Interviewer: The target is a DUF2283 domain-containing protein from Candidatus Methanofastidiosa: MDLLGGKLEASDKKLISYDSDCDILFVHSGYGSDEKFKGNFDVGDIVLDVSNKGKVRGIEVMNASEYLELNTDILNHLTDFEFQVNQHKNRIGITLVLIADQIKKEKDIIVPLAMALS

The starting nanobody, numbered sequentially along its chain, is: EVQLVESGGGLVQAGESLRLSCAASGSLRSFGVVGWYRQPPGKQREGVAAINRLLEIEYAESVKGRFAISKANAKNTVYLQMNSLRPEDTAVYYCKVSGGDYEYWGQGTQVTVSS

This is the structural model for those sequences.
């Protein structure tokens, strides 16, 4: 009986969070109608949250200051974000825009798609 | 396979506090929802508290204001702080992780609250 989990898997909340102790940046756009969390796609320093409709809704960047080439002062002052996802046969391209006050930083993230070898 | 190990249970008197811990063998970030459930003696298992990847929290009505869930991702551990314990909080407490079409349960830790 999962009385608490169903609502939490379908949240429409937008979140930006930087954990300075762990140097991890997490952004989440929230889910749309009839959409919920399905799972993660974990490749290197990037974890992507994928919905049941196949959409990337969350992006977790480990070693964020090094990966994104941003100092921790900027990461600690982030207030908003935007991202666009371009899926290709062999990779997922993400354009991530991070917003600190009036400053925007655009970063490109390339996530290779793991292929199952038969 | 993910293994979950609860700890921190015990015998306490009404009004006292306990803090439960659940250590995971895998990354807690990989799960959509992490939570605590309990099974009182002779009753069905019921939800207590849960937290998702967006840090949204839900509590059972019976524990709101007394219990607090939190997680420490760096330690792969989720906590349940239980304050103002009552005899009706007596139960085996289980940690659970879930997402998509899966769920994993811990083995449970006994909490007994005497009057």
């Amino acid at each position: 009986m999962d009385l608490l989990g169903g609502k939490l898997e379908a949240s429409d909340k937008k979140l930006i969070s930087y954990d300075s102790d762990c140097d991890i940046l997490f952004v989440h756009s929230g889910y749309g109608s009839d959409e919920k969390f399905k799972g993660n796609f974990d490749v290197g320093d990037i974890v992507l949250d994928v919905s049941n409709k196949g959409k990337v809704r969350g992006i977790e960047v480990m070693n964020a200051s090094e990966y994104l080439e941003l100092n921790t002062d900027i990461l600690n002052h982030l207030t908003d974000f935007e991202f666009q996802v371009n899926q290709h046969k062999n990779r997922i391209g993400i354009t991530l825009v991070l917003i600190a006050d009036q400053i925007k930083k655009e970063k490109d993230i390339i996530v290779p798609l793991a292929m199952a070898l038969s | 396979e993910v293994q979950l190990v609860e700890s921190g249970g015990g015998l306490v008197q009404a009004g006292e506090s306990l803090r439960l811990s659940c250590a995971a063998s895998g990354s807690l970030r990989s799960f959509g929802v992490v939570g605590w459930y309990r099974q009182p003696p002779g009753k069905q298992r019921e939800g207590v508290a849960a937290i998702n990847r967006l840090l949204e929290i839900e509590y059972a009505e019976s524990v709101k204001g007394r219990f607090a869930i939190s997680k420490a991702n760096a330690k792969n551990t989720v906590y349940l702080q239980m304050n103002s314990l009552r005899p009706e909080d007596t139960a085996v407490y289980y940690c659970k992780v879930s997402g998509g079409d899966y769920e994993y349960w811990g083995q449970g830790t006994q909490v007994t609250v005497s009057s």

Designer: All structures and binding outcomes here are computed predictions, not measurements.

Interviewer: Suppose the binder takes Val33 to Pro and Gly100 to Phe. Is that an upgrade?

Designer: No, a predicted downgrade. Val33 in CDR1 rests against target Leu8 and Glu9, while Gly100 in CDR3 only grazes the target. Both mutations restrict the backbone, but with no reliable pose the cause is unclear.

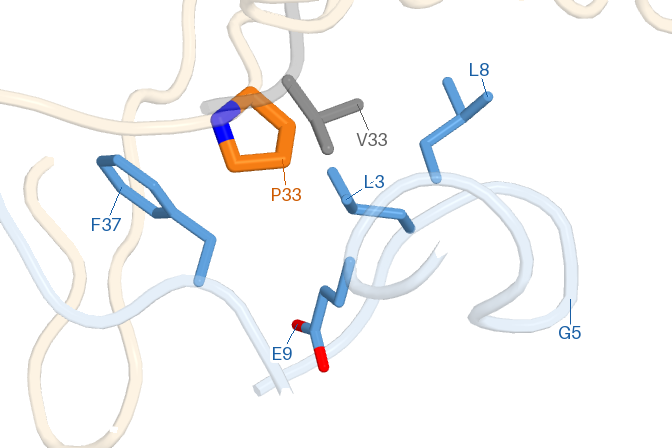
Val33 to Pro near target Leu8, Glu9 and Phe37, with the old side chain gray, the new orange and target residues blue. Here and below, any dashes link polar atoms that lie close in one sampled model; the text goes by what most predictions agree on, which may be fewer bonds.

Interviewer: Choose a label for Val33 to Ala with Arg53 to Met: beneficial, detrimental or neutral.

Designer: Strongly detrimental in the prediction. Arg53 in CDR2 forms salt bridges with target Asp49 and Glu60. No dependable pose emerges, plausibly because methionine cannot pair with those acids and alanine offers less packing surface.

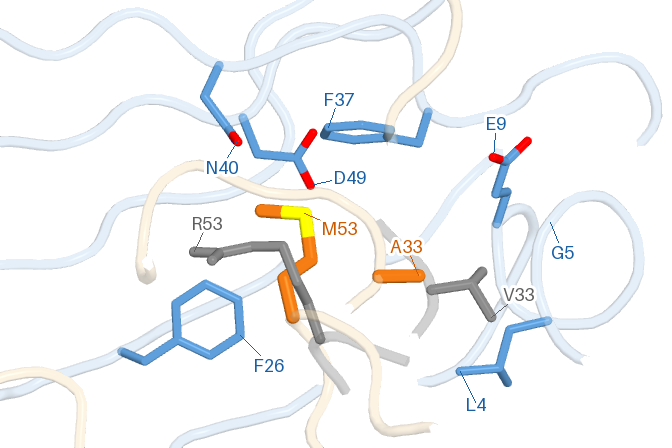
Arg53 to Met and Val33 to Ala, with target Glu9, Phe26, Phe37 and Asp49.

Interviewer: Would Val33 to Thr with Asn52 to Asp hurt?

Designer: Yes, it's predicted to hurt badly, leaving the placement uncertain. Binder Asn52 hydrogen-bonds to the backbone of target Leu8. Aspartate lacks the amide donor that bond may need, and threonine adds polarity beside the same leucine.

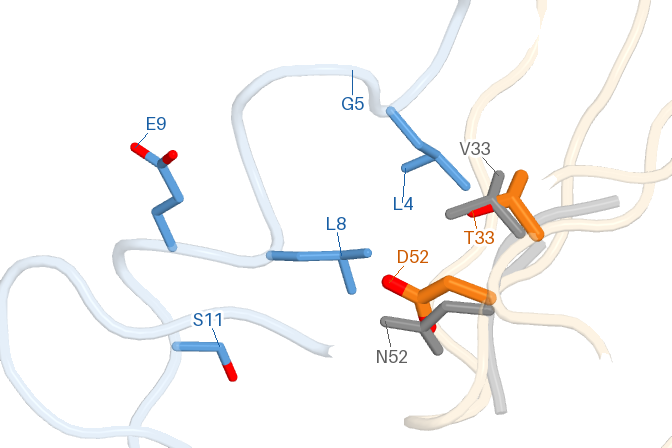
Val33 to Thr and Asn52 to Asp, with target Leu8, Glu9 and Ser11.

Interviewer: Is Ser30 to Gly favourable alongside Val33 to Thr and Asn52 to Asp?

Designer: No, the combination is computed to be unfavourable, so the starting design stays. Binder Ser30 only brushes target Phe37 and Asn40. Glycine softens the previous trial's loss, but there is no trustworthy pose to explain why.

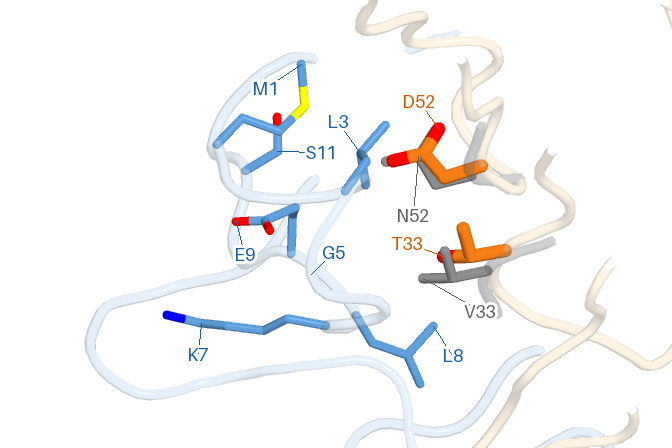
Val33 to Thr and Asn52 to Asp, with target Lys7, Leu8 and Glu9.

Interviewer: Claim: Ser98 to Lys, Gly99 to Asn and Gly100 to Phe make a better binder. Agree?

Designer: Agree, it's predicted to bind better, and all three carry forward. These CDR3 positions previously skimmed the target. Now Lys98 forms a salt bridge with target Glu9, and Asn99 hydrogen-bonds to target Asn40's backbone. Phe100 lies along target Lys38 through Phe41, with a backbone-to-backbone bond to Lys38. The pose shifts, costing binder Arg29 its bridge to target Glu60, but the added grip apparently outweighs that.

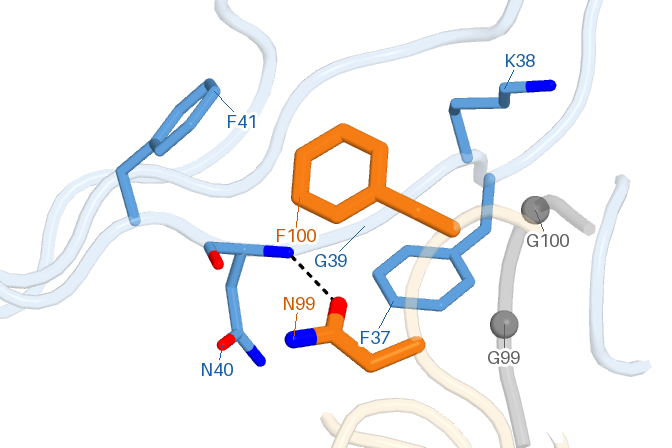
Gly100 to Phe and Gly99 to Asn beside target Phe37 through Phe41, with the old binder laid onto the new pose.

Interviewer: Would Arg29 to Ile, Glu58 to Asn and Asn99 to Ile upgrade that design?

Designer: No, a large predicted downgrade, without a settled pose. Binder Arg29 now pairs with target Asp42, and binder Glu58 lies against target Leu4 and Leu8. Isoleucines can supply neither that salt bridge nor Asn99's side-chain hydrogen bond, which probably contributes.

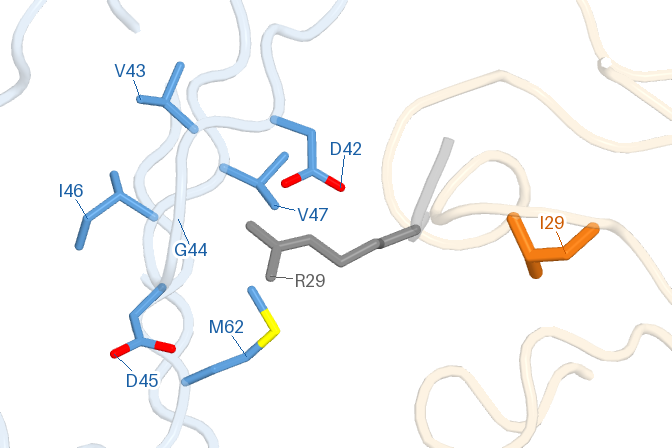
Arg29 to Ile laid onto the earlier pose, near target Asp42, Gly44 and Met62.

Interviewer: How would you label Gly32 to Ile, Leu54 to Asn and Phe100 to Gly?

Designer: Very detrimental, as modelled. Binder Leu54 nestles against target Lys13, Leu15 and His28, whereas binder Gly32 hardly makes contact. The variant can't be placed reliably, but stripping hydrophobic surface from two loops is a likely cost.

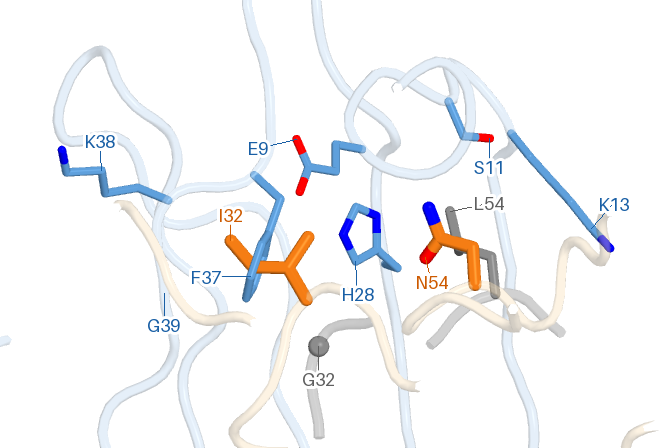
Leu54 to Asn and Gly32 to Ile laid onto the earlier pose, near target Lys13, His28 and Phe37.

Interviewer: Would Ser30 to Gly, Asn99 to Ser and Phe100 to Val weaken binding?

Designer: Yes, a steep drop is expected. Binder Ser30's hydrogen bond to target Glu60 disappears, and Ser99 and Val100 merely graze target Lys38. Binder Arg29 also switches from target Asp42 back to Glu60. The smaller residues seem unable to hold the shifted arrangement.

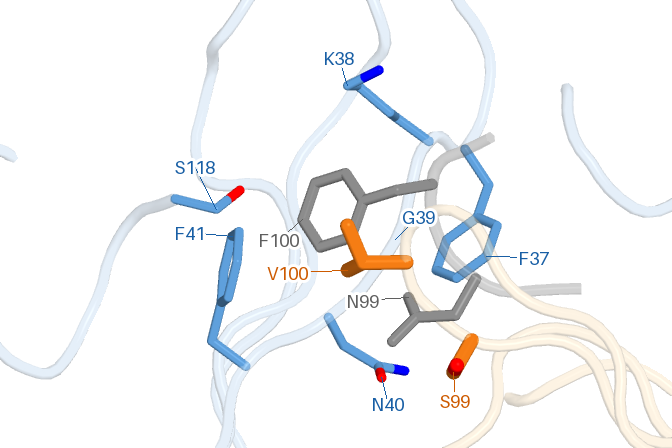
Phe100 to Val and Asn99 to Ser beside target Phe37 through Phe41.

Interviewer: Could you say whether Leu54 to Phe with Asn99 to Gly is favourable?

Designer: It's predicted to be highly unfavourable, with no convincing pose. Phenylalanine may crowd the site by target Leu15 and His28, while glycine gives up the amide that reaches target Asn40.

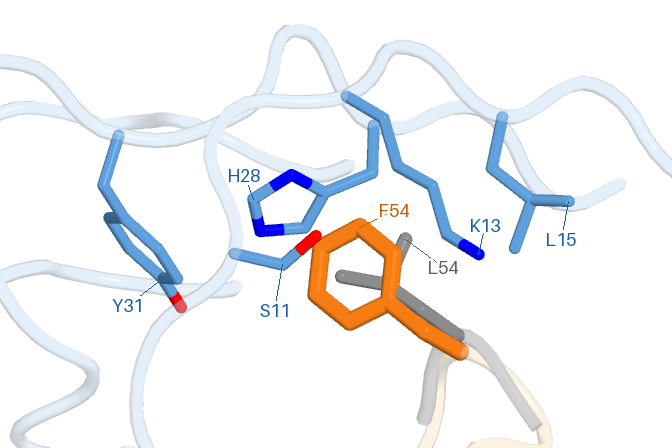
Leu54 to Phe, with target Lys13, Leu15 and His28.

Interviewer: Claim: Leu28 to Ile with Phe100 to Met beats the best design so far. Agree?

Designer: Disagree; modelled binding is worse. Binder position 28 stays peripheral. Met100 keeps the backbone bond to target Lys38 but packs only against Gly39, suggesting a flat ring covers this strand better. Binder Lys96 also loses its bridge to target Asp2.

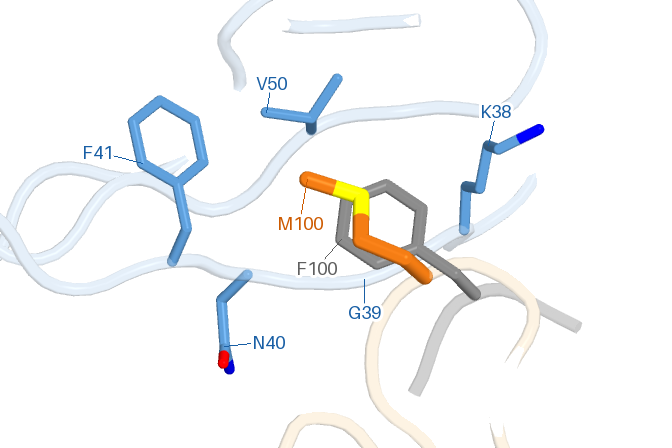
Phe100 to Met beside target Lys38 through Phe41.

Interviewer: Suppose someone swaps in Phe31 to Leu, Ile51 to Tyr and Lys96 to His. An upgrade?

Designer: No, a major computed downgrade, with the pose unresolved. Mostly neutral histidine is a poor substitute for lysine opposite target Asp2. Binder Phe31 and Ile51 scarcely meet the target, so their replacements might instead disturb the nanobody's loops.

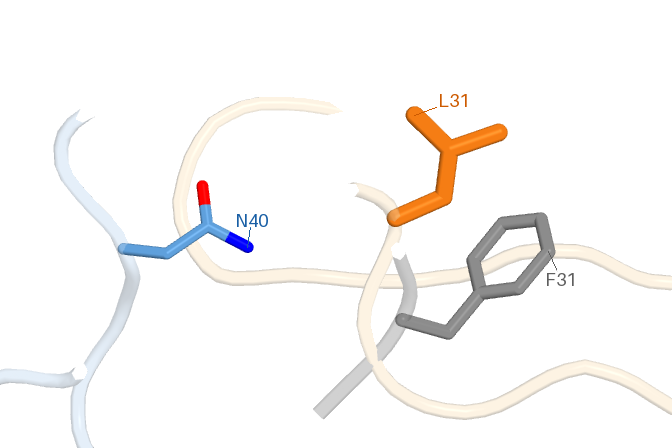
Phe31 to Leu, with target Asn40.

Interviewer: Beneficial, detrimental or neutral: Arg29 to Glu, Glu56 to Trp and Ile57 to Leu?

Designer: Severely detrimental, by prediction. Glu29 could repel target Asp42, and bulky Trp56 may disrupt the hydrogen bond to target Ser11. Binder Ile57 makes little contact to begin with. Without a credible pose, these remain inferences.

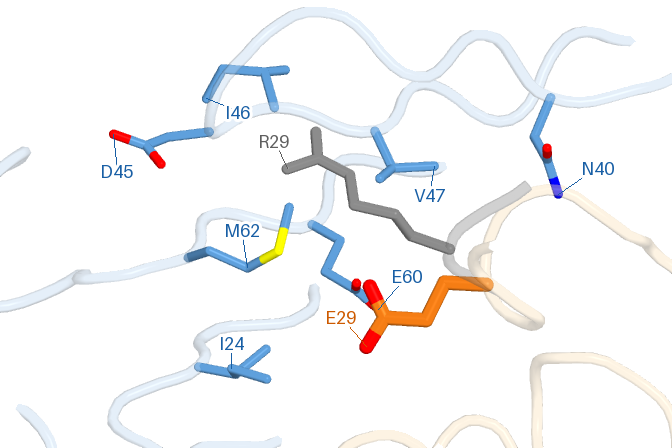
Arg29 to Glu laid onto the earlier pose, near target Asp45, Glu60 and Met62.

Interviewer: Would Leu54 to His, Asn99 to Phe and Phe100 to Gly hurt?

Designer: Yes, they're expected to hurt greatly, and no clear pose results. Histidine brings polarity beside target Leu15, and moving the ring one position earlier probably sacrifices both the bond to target Asn40 and the strand packing.

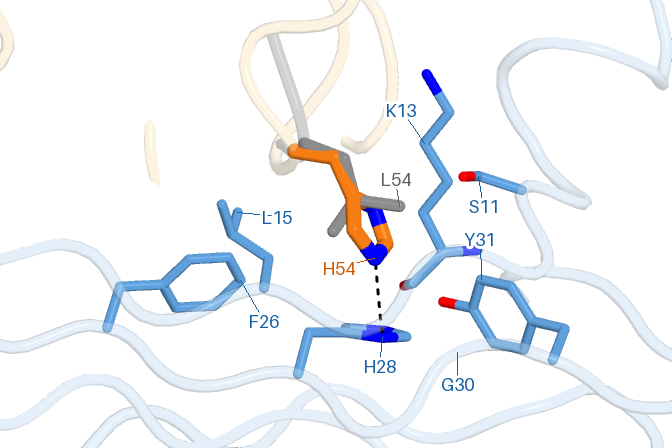
Leu54 to His, with target Lys13, Leu15 and His28.

Interviewer: Is Leu54 to Val with Asp101 to Ala a favourable change?

Designer: No, it's modelled as very unfavourable, with uncertain placement. Alanine removes binder Asp101's salt bridge to target Lys38. Valine remains hydrophobic but may be too short to reach target Leu15 and His28.

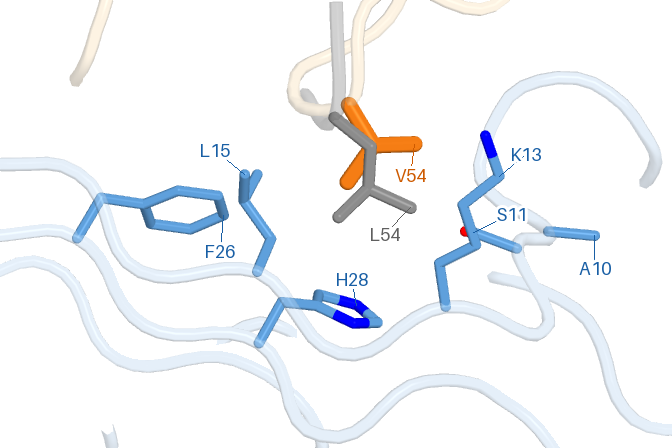
Leu54 to Val, with target Lys13, Leu15 and His28.

Interviewer: Claim: Val33 to Pro with Tyr102 to Asp improves binding. Agree?

Designer: Agree, predicted binding improves, and both carry forward. Pro33 sits against target Glu9 and Phe37, where valine met Leu8 and Glu9. The binder gains packing on target Leu3 and Leu4, though its Arg53 loses the bridge to target Asp49. Neither residue at binder position 102 makes steady contact. Since proline also features in the first trial's loss, the benefit may depend on the altered CDR3, including Asp102.

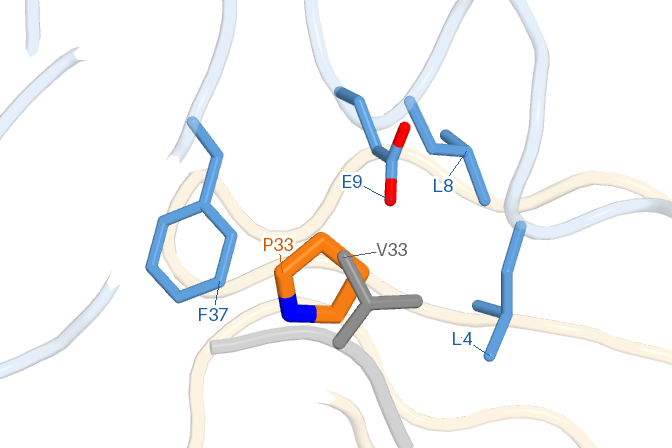
Val33 to Pro, with target Leu4, Leu8, Glu9 and Phe37.

Interviewer: Would Ile51 to Tyr, Glu56 to Met and Lys96 to Pro be an upgrade on that?

Designer: No, an expected downgrade. Met56 touches target Leu8 and Ser11 but loses the hydrogen bond to Ser11. Pro96 gives up contact with target Leu4, and Tyr51 stays marginal. Binder Ser30's backbone bond to target Asn40 also goes, so lost polar contacts may outweigh the new packing.

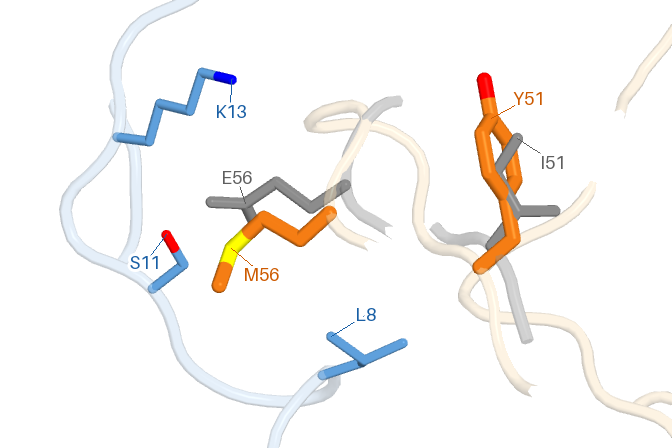
Glu56 to Met and Ile51 to Tyr, with target Leu8, Ser11 and Lys13.

Interviewer: Which label fits Ala50 to Pro with Leu54 to Phe?

Designer: Heavily detrimental in the prediction, with no firm pose. Binder Ala50 contacts target Leu3, and proline there could distort the strand entering CDR2. Phenylalanine may again be too bulky beside target Leu15.

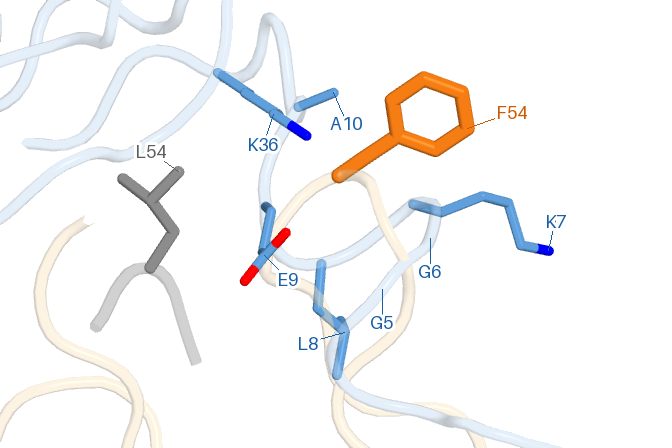
Leu54 to Phe laid onto the earlier pose, with target Lys7, Leu8 and Glu9.

Interviewer: Would Pro33 to Val, Leu54 to Ile and Glu56 to Pro harm binding?

Designer: Yes, the predicted harm is large, and the pose is doubtful. Valine may forfeit the packing on target Phe37, and Pro56 cannot keep glutamate's bond to target Ser11. Isoleucine, branching nearer the backbone, may fit leucine's site poorly.

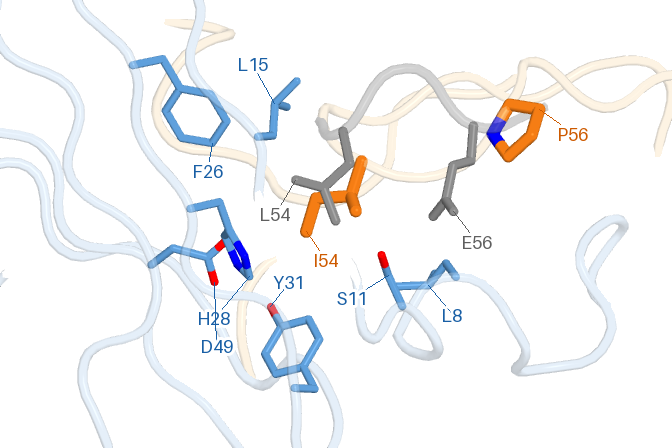
Leu54 to Ile and Glu56 to Pro, with target Ser11, Leu15 and His28.

Interviewer: Are Lys96 to Ser and Lys98 to Arg favourable together?

Designer: Yes, they're computed to be favourable, and both are kept. Arg98 preserves the salt bridge to target Glu9, while Ser96 only brushes target Leu4, where lysine packed. Arginine's broad charged group may suit the glutamate better, but the contacts don't explain the gain.

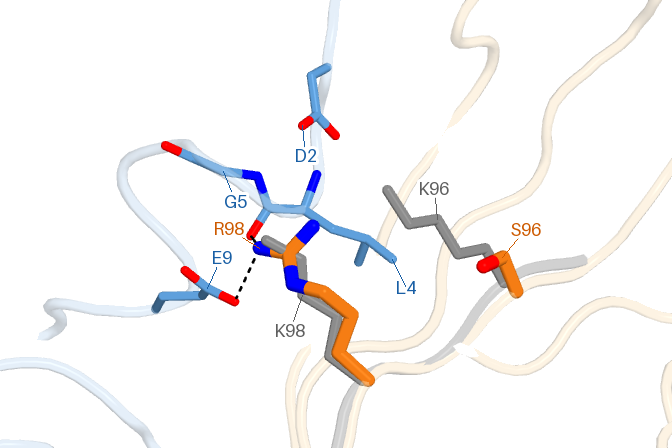
Lys98 to Arg and Lys96 to Ser, with target Asp2, Leu4 and Glu9.

Interviewer: Which design is best overall?

Designer: This last one, predicted to bind far better than the start, with a confidently modelled interface: EVQLVESGGGLVQAGESLRLSCAASGSLRSFGPVGWYRQPPGKQREGVAAINRLLEIEYAESVKGRFAISKANAKNTVYLQMNSLRPEDTAVYYCSVRNFDDEYWGQGTQVTVSS

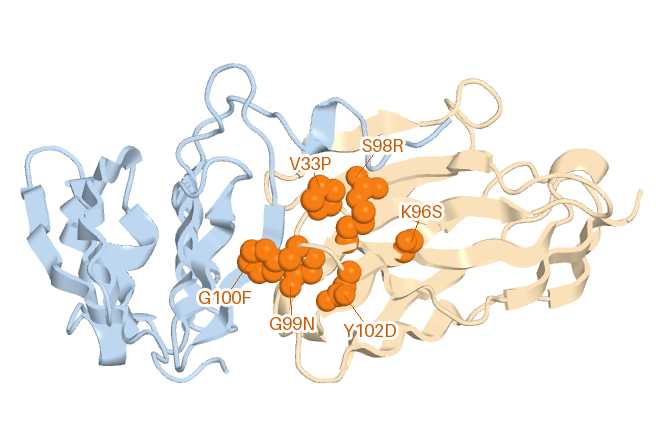
The final complex, with the target pale blue, the binder pale orange and side chains that differ from the start as orange spheres.

Interviewer: What does this target want from a binder?

Designer: The predictions favor matched charges: binder Arg29, Arg53 and Arg98 facing target Asp42, Glu60 and Glu9 respectively, and binder Asp101 facing target Lys38. Along the target strand from Lys38 to Asn40, they favor an amide at binder position 99 and an aromatic ring at 100.

Binder Ser30, Asn52 and Glu56 supply hydrogen bonds to target Glu60, the Leu8 backbone and Ser11. Compact Pro33 and Ala50, with framework Tyr37, add packing, while binder Leu54 fits against target Lys13, Leu15 and His28.

The predictions argue against neutralizing or reversing those charges, shrinking positions 99 and 100, or replacing Leu54, where every substitution accompanies a large loss. Because the mutations come in groups, these preferences are firmer for combinations than for any single residue.